# Editing an antibody Fv against colicin

The target is colicin, from Pseudomonadota: MANLPDWLVACFRIALLGEIYCNVWAIAVGFDDRNKVLIRYYLDREPTDFDLESIEIVAVNFDALRGGQEVKEVAVQCVYSAVRMNELDPLSGFIFARREYGMNVIRLPNSNVTSE

The starting Fv, with each chain numbered sequentially: VH: DVQLQESGPSLVKPSQTLSLTCSVTGDSFSGGHWSWIRKFPGNRLEYMGYVHANGALIYNPSLKSRISITRDTSKNQYYLDLNSVTTEDTATYYCANALFKYWGQGTLVTVSA VL: DIVLTQSPATLSVTPGNSVSLSCRASQSIEIFLHWYQQKSHESPRLLIKYTNKPASGIPSRFRGRGRGTRFRLSINSVETEDFGMYFCQQRTIRRKTFGGGTKLEIK

Folding the sequences together gives this model.
């Protein structure tokens, strides 16, 4: 299922170079049929000034890289989350996620796991 | 610290090009994103556009046909050219970083015959 | 475009009294609303960032609140150095807009 177009993923790959820091748990991107982009940081702490400024810089980077691609609006959001990766809203797709350790409750699809 | 200073002529005739320079001192010119803003008589502020650290240019659509922003990273300067000015372009012009934390002192440019 | 409407246009106050300035956005901007002060012959100065976070060196008498489309800047016990223009600002990467400003003047 291709929720994020390839050009958008390529833009964010570059826009995030050197911008990801240790408190970013995951980054989800929404892209809708009105050409509105939402960048969401899932953080391991309540958002601070630093986090808000950092996500705005990534939005500036993205705007510079998209070229002639139609984007009507770019919005940003920082959210504290303590839940597991599979409980996060991916929007249209994740573009970054930290490795999740301690996944004893979540099993690989081809294991004999009882979910619960 | 980052400091910005505008320079250029204070008087421009109608139909000419308004040209300003912003000199940036302190850290991080090449990594920064630099913008132009103007304040009209009557205190209305208008964002004009910016140049990204990678050289890309983003303009306010209302000015797109007349505005040019350029930069010279070797001089730590960026520039505003506004073509075909009228008396309605009379304003105080400011340079600032993209998040508007650091501002220049502003320079008044009057457009009159 | 997101339009920011500030009110009142002019607010006269005796030093020592408290005031509240309004900024309304034409659509939700969540918490991404910033306040600037501009005194005569000076450049704008950032006062409050992200609705309610004071910038470095800003006195505690300045406080911001709001969310979505309605925002306020409060100044408790106005001092003589506080007179001047106050602007709200929102930023998207395509459109960065300022409110029309509120002039705070001595009564």
């Amino acid at each position: 299922m291709a929720n994020l177009p390839d050009w958008l993923v390529a833009c964010f790959r570059i826009a995030l170079l050197g911008e990801i820091y240790c408190n970013v748990w995951a980054i989800a991107v929404g892209f809708d049929d009105r050409n509105k982009v939402l960048i969401r940081y899932y953080l391991d702490r309540e958002p601070t000034d630093f986090d808000l400024e950092s996500i705005e810089i990534v939005a500036v980077n993205f705007d510079a890289l998209r070229g002639g691609q139609e984007v009507k609006e770019v919005a940003v959001q920082c959210v504290y989350s303590a839940v597991r990766m599979n409980e996060l809203d991916p929007l249209s797709g994740f573009i970054f996620a930290r490795r999740e350790y301690g996944m004893n409750v979540i099993r690989l699809p081809n294991s004999n796991v009882t979910s619960e | 610290d980052v400091q910005l200073q505008e320079s250029g002529p204070s008087l421009v005739k109608p139909s000419q090009t308004l040209s300003l320079t912003c000199s940036v001192t302190g850290d991080s010119f090449s990594g920064g994103h630099w913008s132009w803003i103007r304040k009209f008589p009557g205190n209305r502020l208008e964002y004009m556009g910016y140049v990204h650290a990678n050289g890309a240019l983003i303009y306010n659509p209302s000015l797109k046909s007349r505005i040019s922003i350029t930069r010279d990273t070797s001089k730590n300067q960026y520039y505003l050219d506004l073509n075909s000015v009228t008396t309605e372009d009379t304003a105080t012009y400011y340079c600032a970083n993209a998040l508007f934390k650091y501002w220049g002192q502003g320079t008044l440019v009057t457009v009159s015959a | 475009d997101i339009v920011l409407t500030q009110s009142p246009a002019t607010l006269s106050v005796t030093p020592g009294n408290s005031v509240s300035l309004s900024c309304r956005a034409s659509q939700s901007i969540e918490i991404f609303l910033h306040w600037y002060q501009q005194k005569s012959h000076e450049s704008p100065r950032l006062l409050i960032k992200y609705t309610n976070k004071p910038a470095s060196g800003i006195p505690s008498r300045f406080r911001g609140r709001g969310r979505g489309t309605r925002f306020r800047l409060s100044i408790n016990s106005v001092e003589t150095e506080d007179f001047g223009m106050y602007f709200c600002q929102q930023r998207t990467i395509r459109r960065k807009t300022f409110g029309g400003g509120t002039k705070l003047e001595i009564k």

All structures and changes in binding described here are predictions, not measurements.

## VH Y to R at position 50, I to G at position 58

These edits replace VH Y50, which rests against target V60, and VH I58, which grazes target D63. The mutant is computed to be strongly unfavorable, with no reliable binding pose. Arginine may suit the nonpolar valine poorly, and glycine may loosen CDR-H2. The starting design remains the parent.

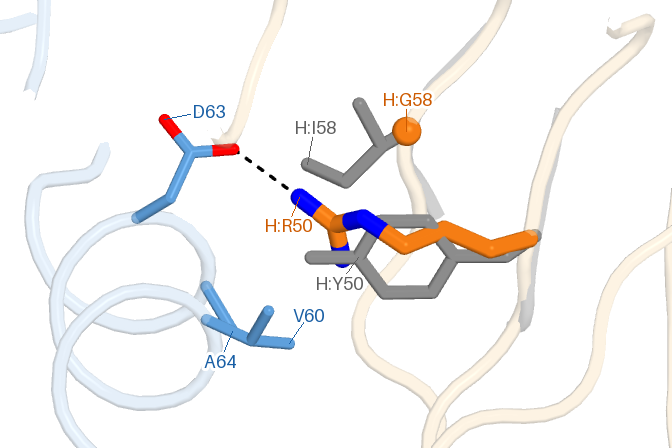
VH Y to R at position 50 and I to G at position 58 (old side chains gray, new orange), with target V60, D63 and A64 in blue. In every panel, a dashed line is a polar contact in that particular model; some don't hold up in repeat predictions, and the text doesn't count them.

## VL I to V at position 93, R to Y at position 94

VL I93 contacts target A59, V60, D63 and V74. VL R94 hydrogen-bonds to the backbone of target V71 but lies near the similarly charged target R66. Replacing both is computed to be very unfavorable, and no convincing complex emerges. Lost packing and hydrogen bonding may outweigh any relief from repulsion.

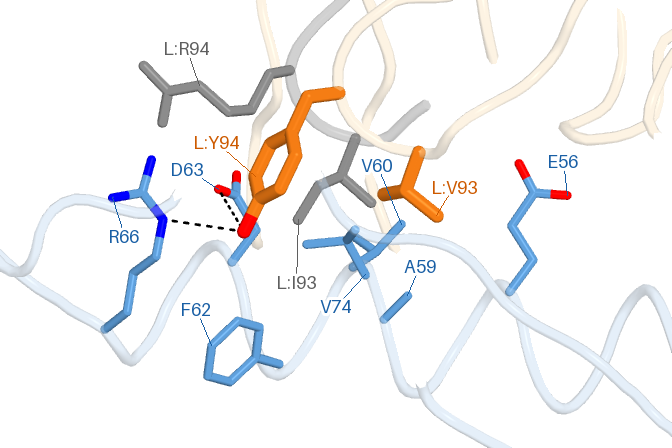
VL I to V at position 93 and R to Y at position 94, with target V60, D63, R66 and V74.

## VL R to E at position 91, T to L at position 92

VL R91 forms a salt bridge with target E56, while VL T92 has no stable partner. The computed effect is highly unfavorable. The pose is uncertain, but putting one carboxylate opposite another is a plausible cause.

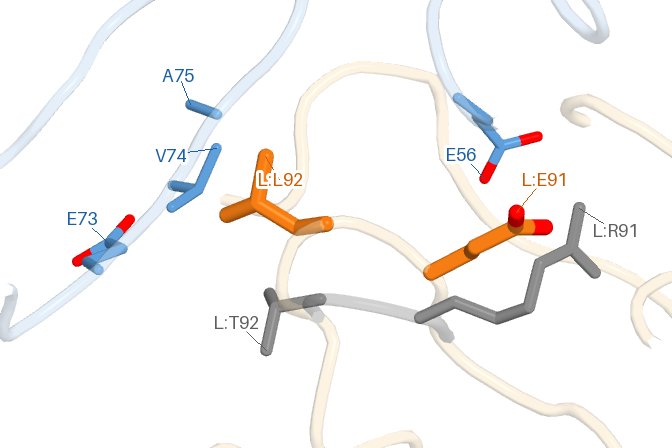
VL R to E at position 91 and T to L at position 92, overlaid near target E56, V74 and A75.

## VL Y to F at position 50, R to K at position 91

VL Y50 lies against target L52, E53 and E56 and hydrogen-bonds to that last glutamate, also the partner of VL R91. This conservative pair is computed to be strongly unfavorable, leaving no dependable pose. Phenylalanine lacks the hydroxyl and lysine the guanidinium, so target E56 may need particular hydrogen-bond geometry as well as charge.

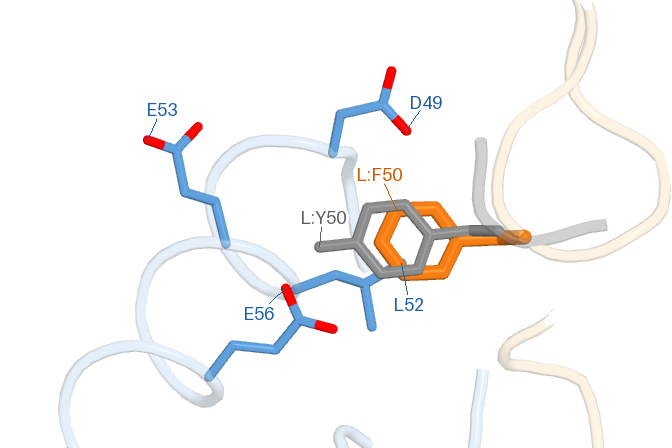
VL Y to F at position 50, with target D49, L52, E53 and E56.

## VL F to E at position 32, I to H at position 93

VL F32 touches target V76, and VL I93 covers the patch around target V60 and V74. Exchanging them is computed to be very unfavorable. The Fv cannot be placed confidently, perhaps because polar side chains are costly to bury against valines.

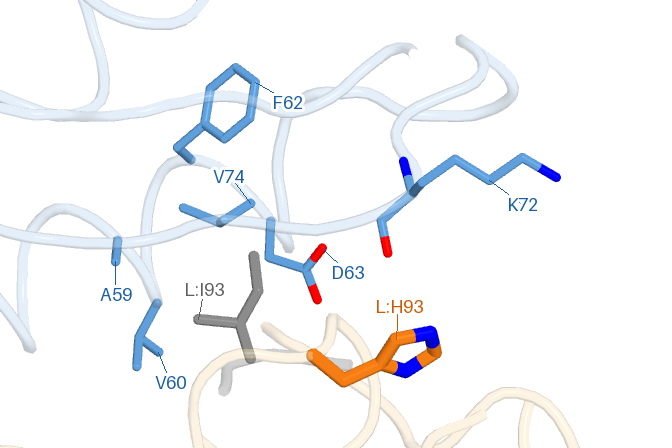
VL I to H at position 93, with target A59, V60, D63 and V74.

## VL I to P at position 31

Proline replaces VL I31, a CDR-L1 residue with no consistent target contact. The edit is computed to be favorable, and this mutant becomes the parent.

The proline has no regular partner either, but elsewhere VH N54 now meets target L17, VH A56 meets target L65, and VH K101 forms a salt bridge with target E53. Local contacts do not explain the gain, though proline may help by stiffening the loop.

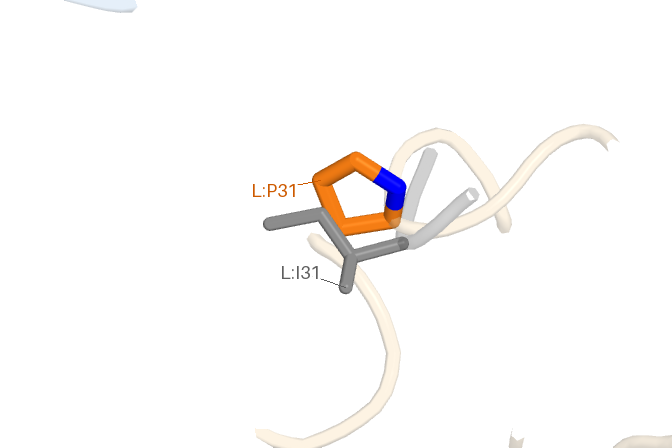
VL I to P at position 31, overlaid, with no target residue near enough to draw.

## VH N to Y at position 54

In the new parent, VH N54 nestles against target I14 and L17 and hydrogen-bonds to the backbone of target I14, A15 and L17. Tyrosine here is computed to be highly unfavorable and gives no trustworthy pose. Its bulky ring probably cannot reproduce the small amide's bonds.

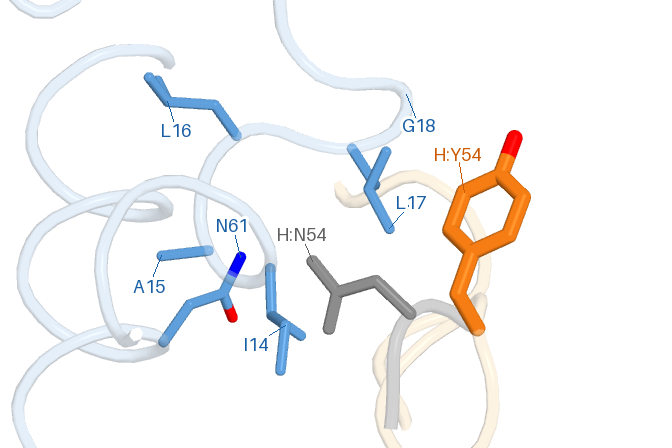
VH N to Y at position 54, with target I14, A15 and L17.

## VH L to A at position 57, VL Y to D at position 50

VH L57 only brushes target A64, whereas VL Y50 contacts target L52 and E53 and hydrogen-bonds to target E56. Together the edits are computed to be strongly unfavorable. No clear pose results; the target's glutamates may repel aspartate, although the VH edit could also contribute.

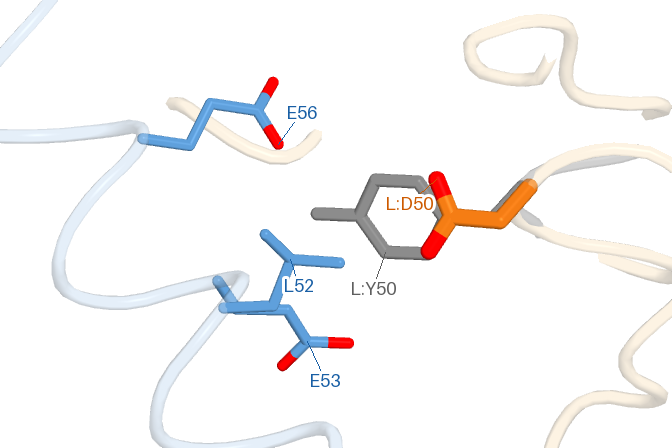
VL Y to D at position 50, overlaid near target L52, E53 and E56.

## VH A to L at position 56, VL I to V at position 93

VH A56 sits against target N61 and L65, and VL I93 against target A59 and V74. This mutant is computed to be unfavorable.

Leucine keeps alanine's partners, but valine only skims target D63 and V74. VH H52 also loses its packing with target N61, and VH N54 its bond to the backbone of target A15. Thinner packing in VL and crowding in VH are both possible causes.

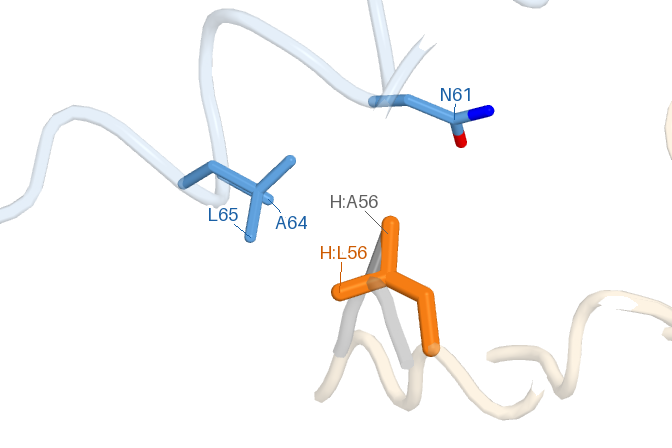
VH A to L at position 56, with target N61, A64 and L65.

## VH L to T at position 57

This time VH L57, with its marginal contact to target A64, changes alone. Threonine is computed to be very unfavorable, and the pose becomes unreliable. So slight a contact does not explain this; leucine may instead support the shape of CDR-H2.

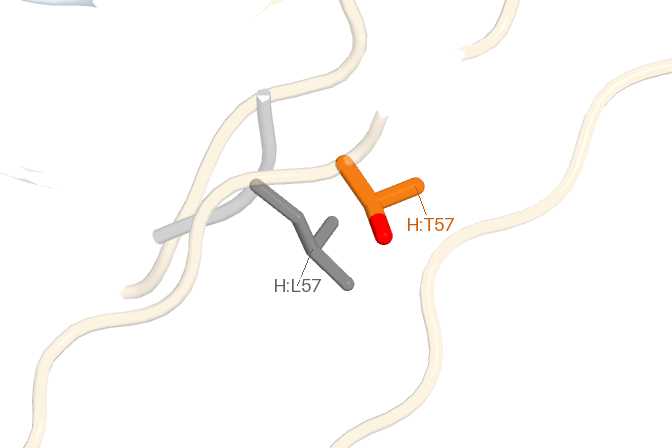
VH L to T at position 57, with no target residue within drawing range.

## VH N to I at position 54, L to A at position 99

VH N54 bonds to the target backbone around A15, while VH L99 leans on target E53, E56 and I57. The pair is computed to be highly unfavorable and yields no credible complex. Either the missing amide or the shortened CDR-H3 side chain could be responsible.

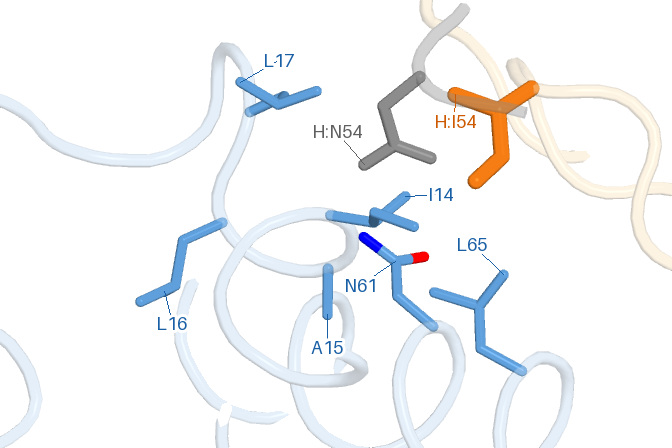
VH N to I at position 54, with target I14, A15 and L17.

## VH I to A at position 58, A to F at position 98

VH I58 contacts target A64, and VH A98 just reaches target I57. The combination is computed to be favorable, so both edits join the parent.

VH A58 retains only a light touch on target A64, while VH F98 spreads over target I57 and V60. VL I93 gains packing with target V60, and VL R94 with target D63. The ring plausibly fills a hydrophobic gap, though neither edit is tested alone.

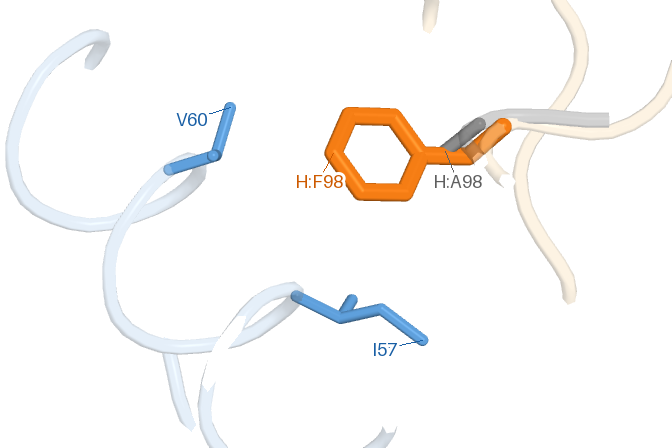
VH A to F at position 98, with target I57 and V60.

## VH A to F at position 56, L to Y at position 57

Aromatic residues replace VH A56, which contacts target N61 and L65, and VH L57, which grazes target A64. The result is computed to be strongly unfavorable.

VH F56 reaches target I14 and L65, and VH Y57 stays peripheral. Despite gains elsewhere, including a hydrogen bond from VH H33 to target N61, VH H52 loses packing with target E19 and N61, and VH N54 loses its bond to the backbone of target I14. The added bulk may displace CDR-H2.

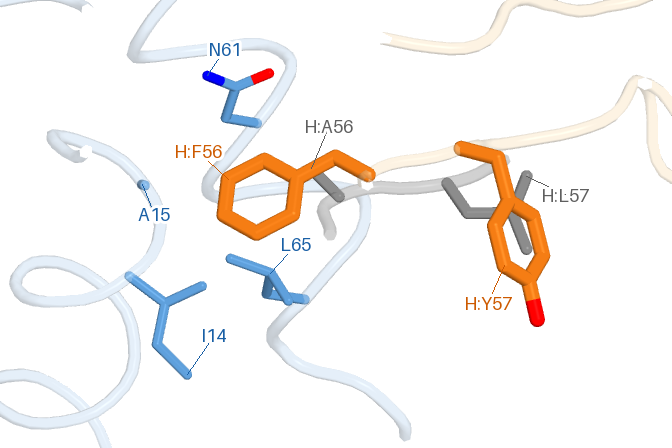
VH A to F at position 56 and L to Y at position 57, with target I14, A15, N61 and L65.

## VL T to F at position 92, R to T at position 94

VL T92 still lacks a stable contact. VL R94 forms a salt bridge with target D63 and bonds to the backbone of target V71, close to target R66. This mutant is computed to be strongly favorable and becomes the parent.

The pose shifts. VL F92 lies against target A75 and V76, while VL T94 contacts target A59 and V74 and hydrogen-bonds to target D63. Backbone-to-backbone hydrogen bonds link VL F92 to target V76 and VL T94 to target V74. VL P31 and F32 also reach target L52.

CDR-L3 appears to pair with the target's strand, which may outweigh lost hydrogen bonds from VH Y50 to target N61 and VH H52 to target E19. The two edits' contributions cannot be separated.

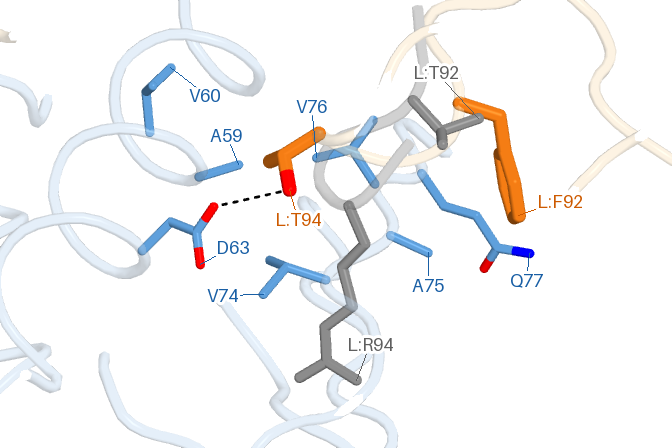
VL T to F at position 92 and R to T at position 94, overlaid near target A59, D63, V74, A75 and V76.

## VH H to F at position 33

VH H33, in CDR-H1, lightly touches target I57 and N61. Phenylalanine is computed to be very unfavorable. It packs against target V60, N61 and A64, and VL T94 gains packing with target D63, while VL F32 loses target I55. These contacts do not readily explain so large a penalty.

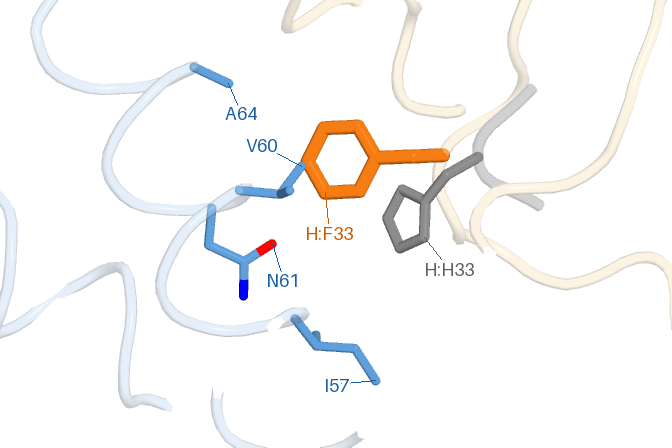
VH H to F at position 33, with target I57, V60, N61 and A64.

## The resulting design

The best design carries VH I to A at position 58 and A to F at position 98, plus VL I to P at position 31, T to F at position 92 and R to T at position 94. It is computed to be far more favorable than the start, with a confidently modelled interface.

Its sequence is: VH: DVQLQESGPSLVKPSQTLSLTCSVTGDSFSGGHWSWIRKFPGNRLEYMGYVHANGALAYNPSLKSRISITRDTSKNQYYLDLNSVTTEDTATYYCANFLFKYWGQGTLVTVSA VL: DIVLTQSPATLSVTPGNSVSLSCRASQSIEPFLHWYQQKSHESPRLLIKYTNKPASGIPSRFRGRGRGTRFRLSINSVETEDFGMYFCQQRFITRKTFGGGTKLEIK

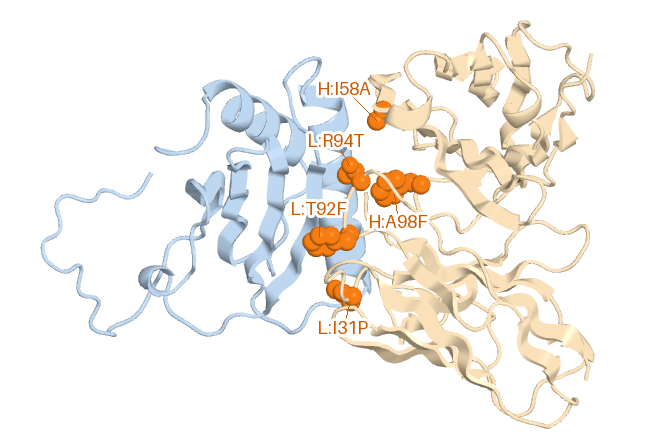
The whole complex, with the target pale blue, the Fv pale orange and the edited side chains as orange spheres.

## What this target wants

At the acidic end of the target helix, the predictions favor positive charges and hydrogen-bond donors: VL K49 for target D49 and E53, and VL Y50 and R91 for target E56. Nonpolar surfaces suit aromatic rings, with VH F98 over target I57 and V60, VH Y50 on target V60, and VL F32 against target L52, I55 and V76. VH H52 supplies a polar partner for target N61.

Along the target strand from V74 to V76, they favor backbone pairing with CDR-L3, which presents aromatic VL F92, aliphatic I93 and small, polar T94. Proline suits VL position 31.

The predictions argue against acidic residues facing target E56, bulky side chains at VH positions 54 and 56, phenylalanine at VH position 33, and replacing VH L57 or VL I93, although several of these cautions rest on paired edits.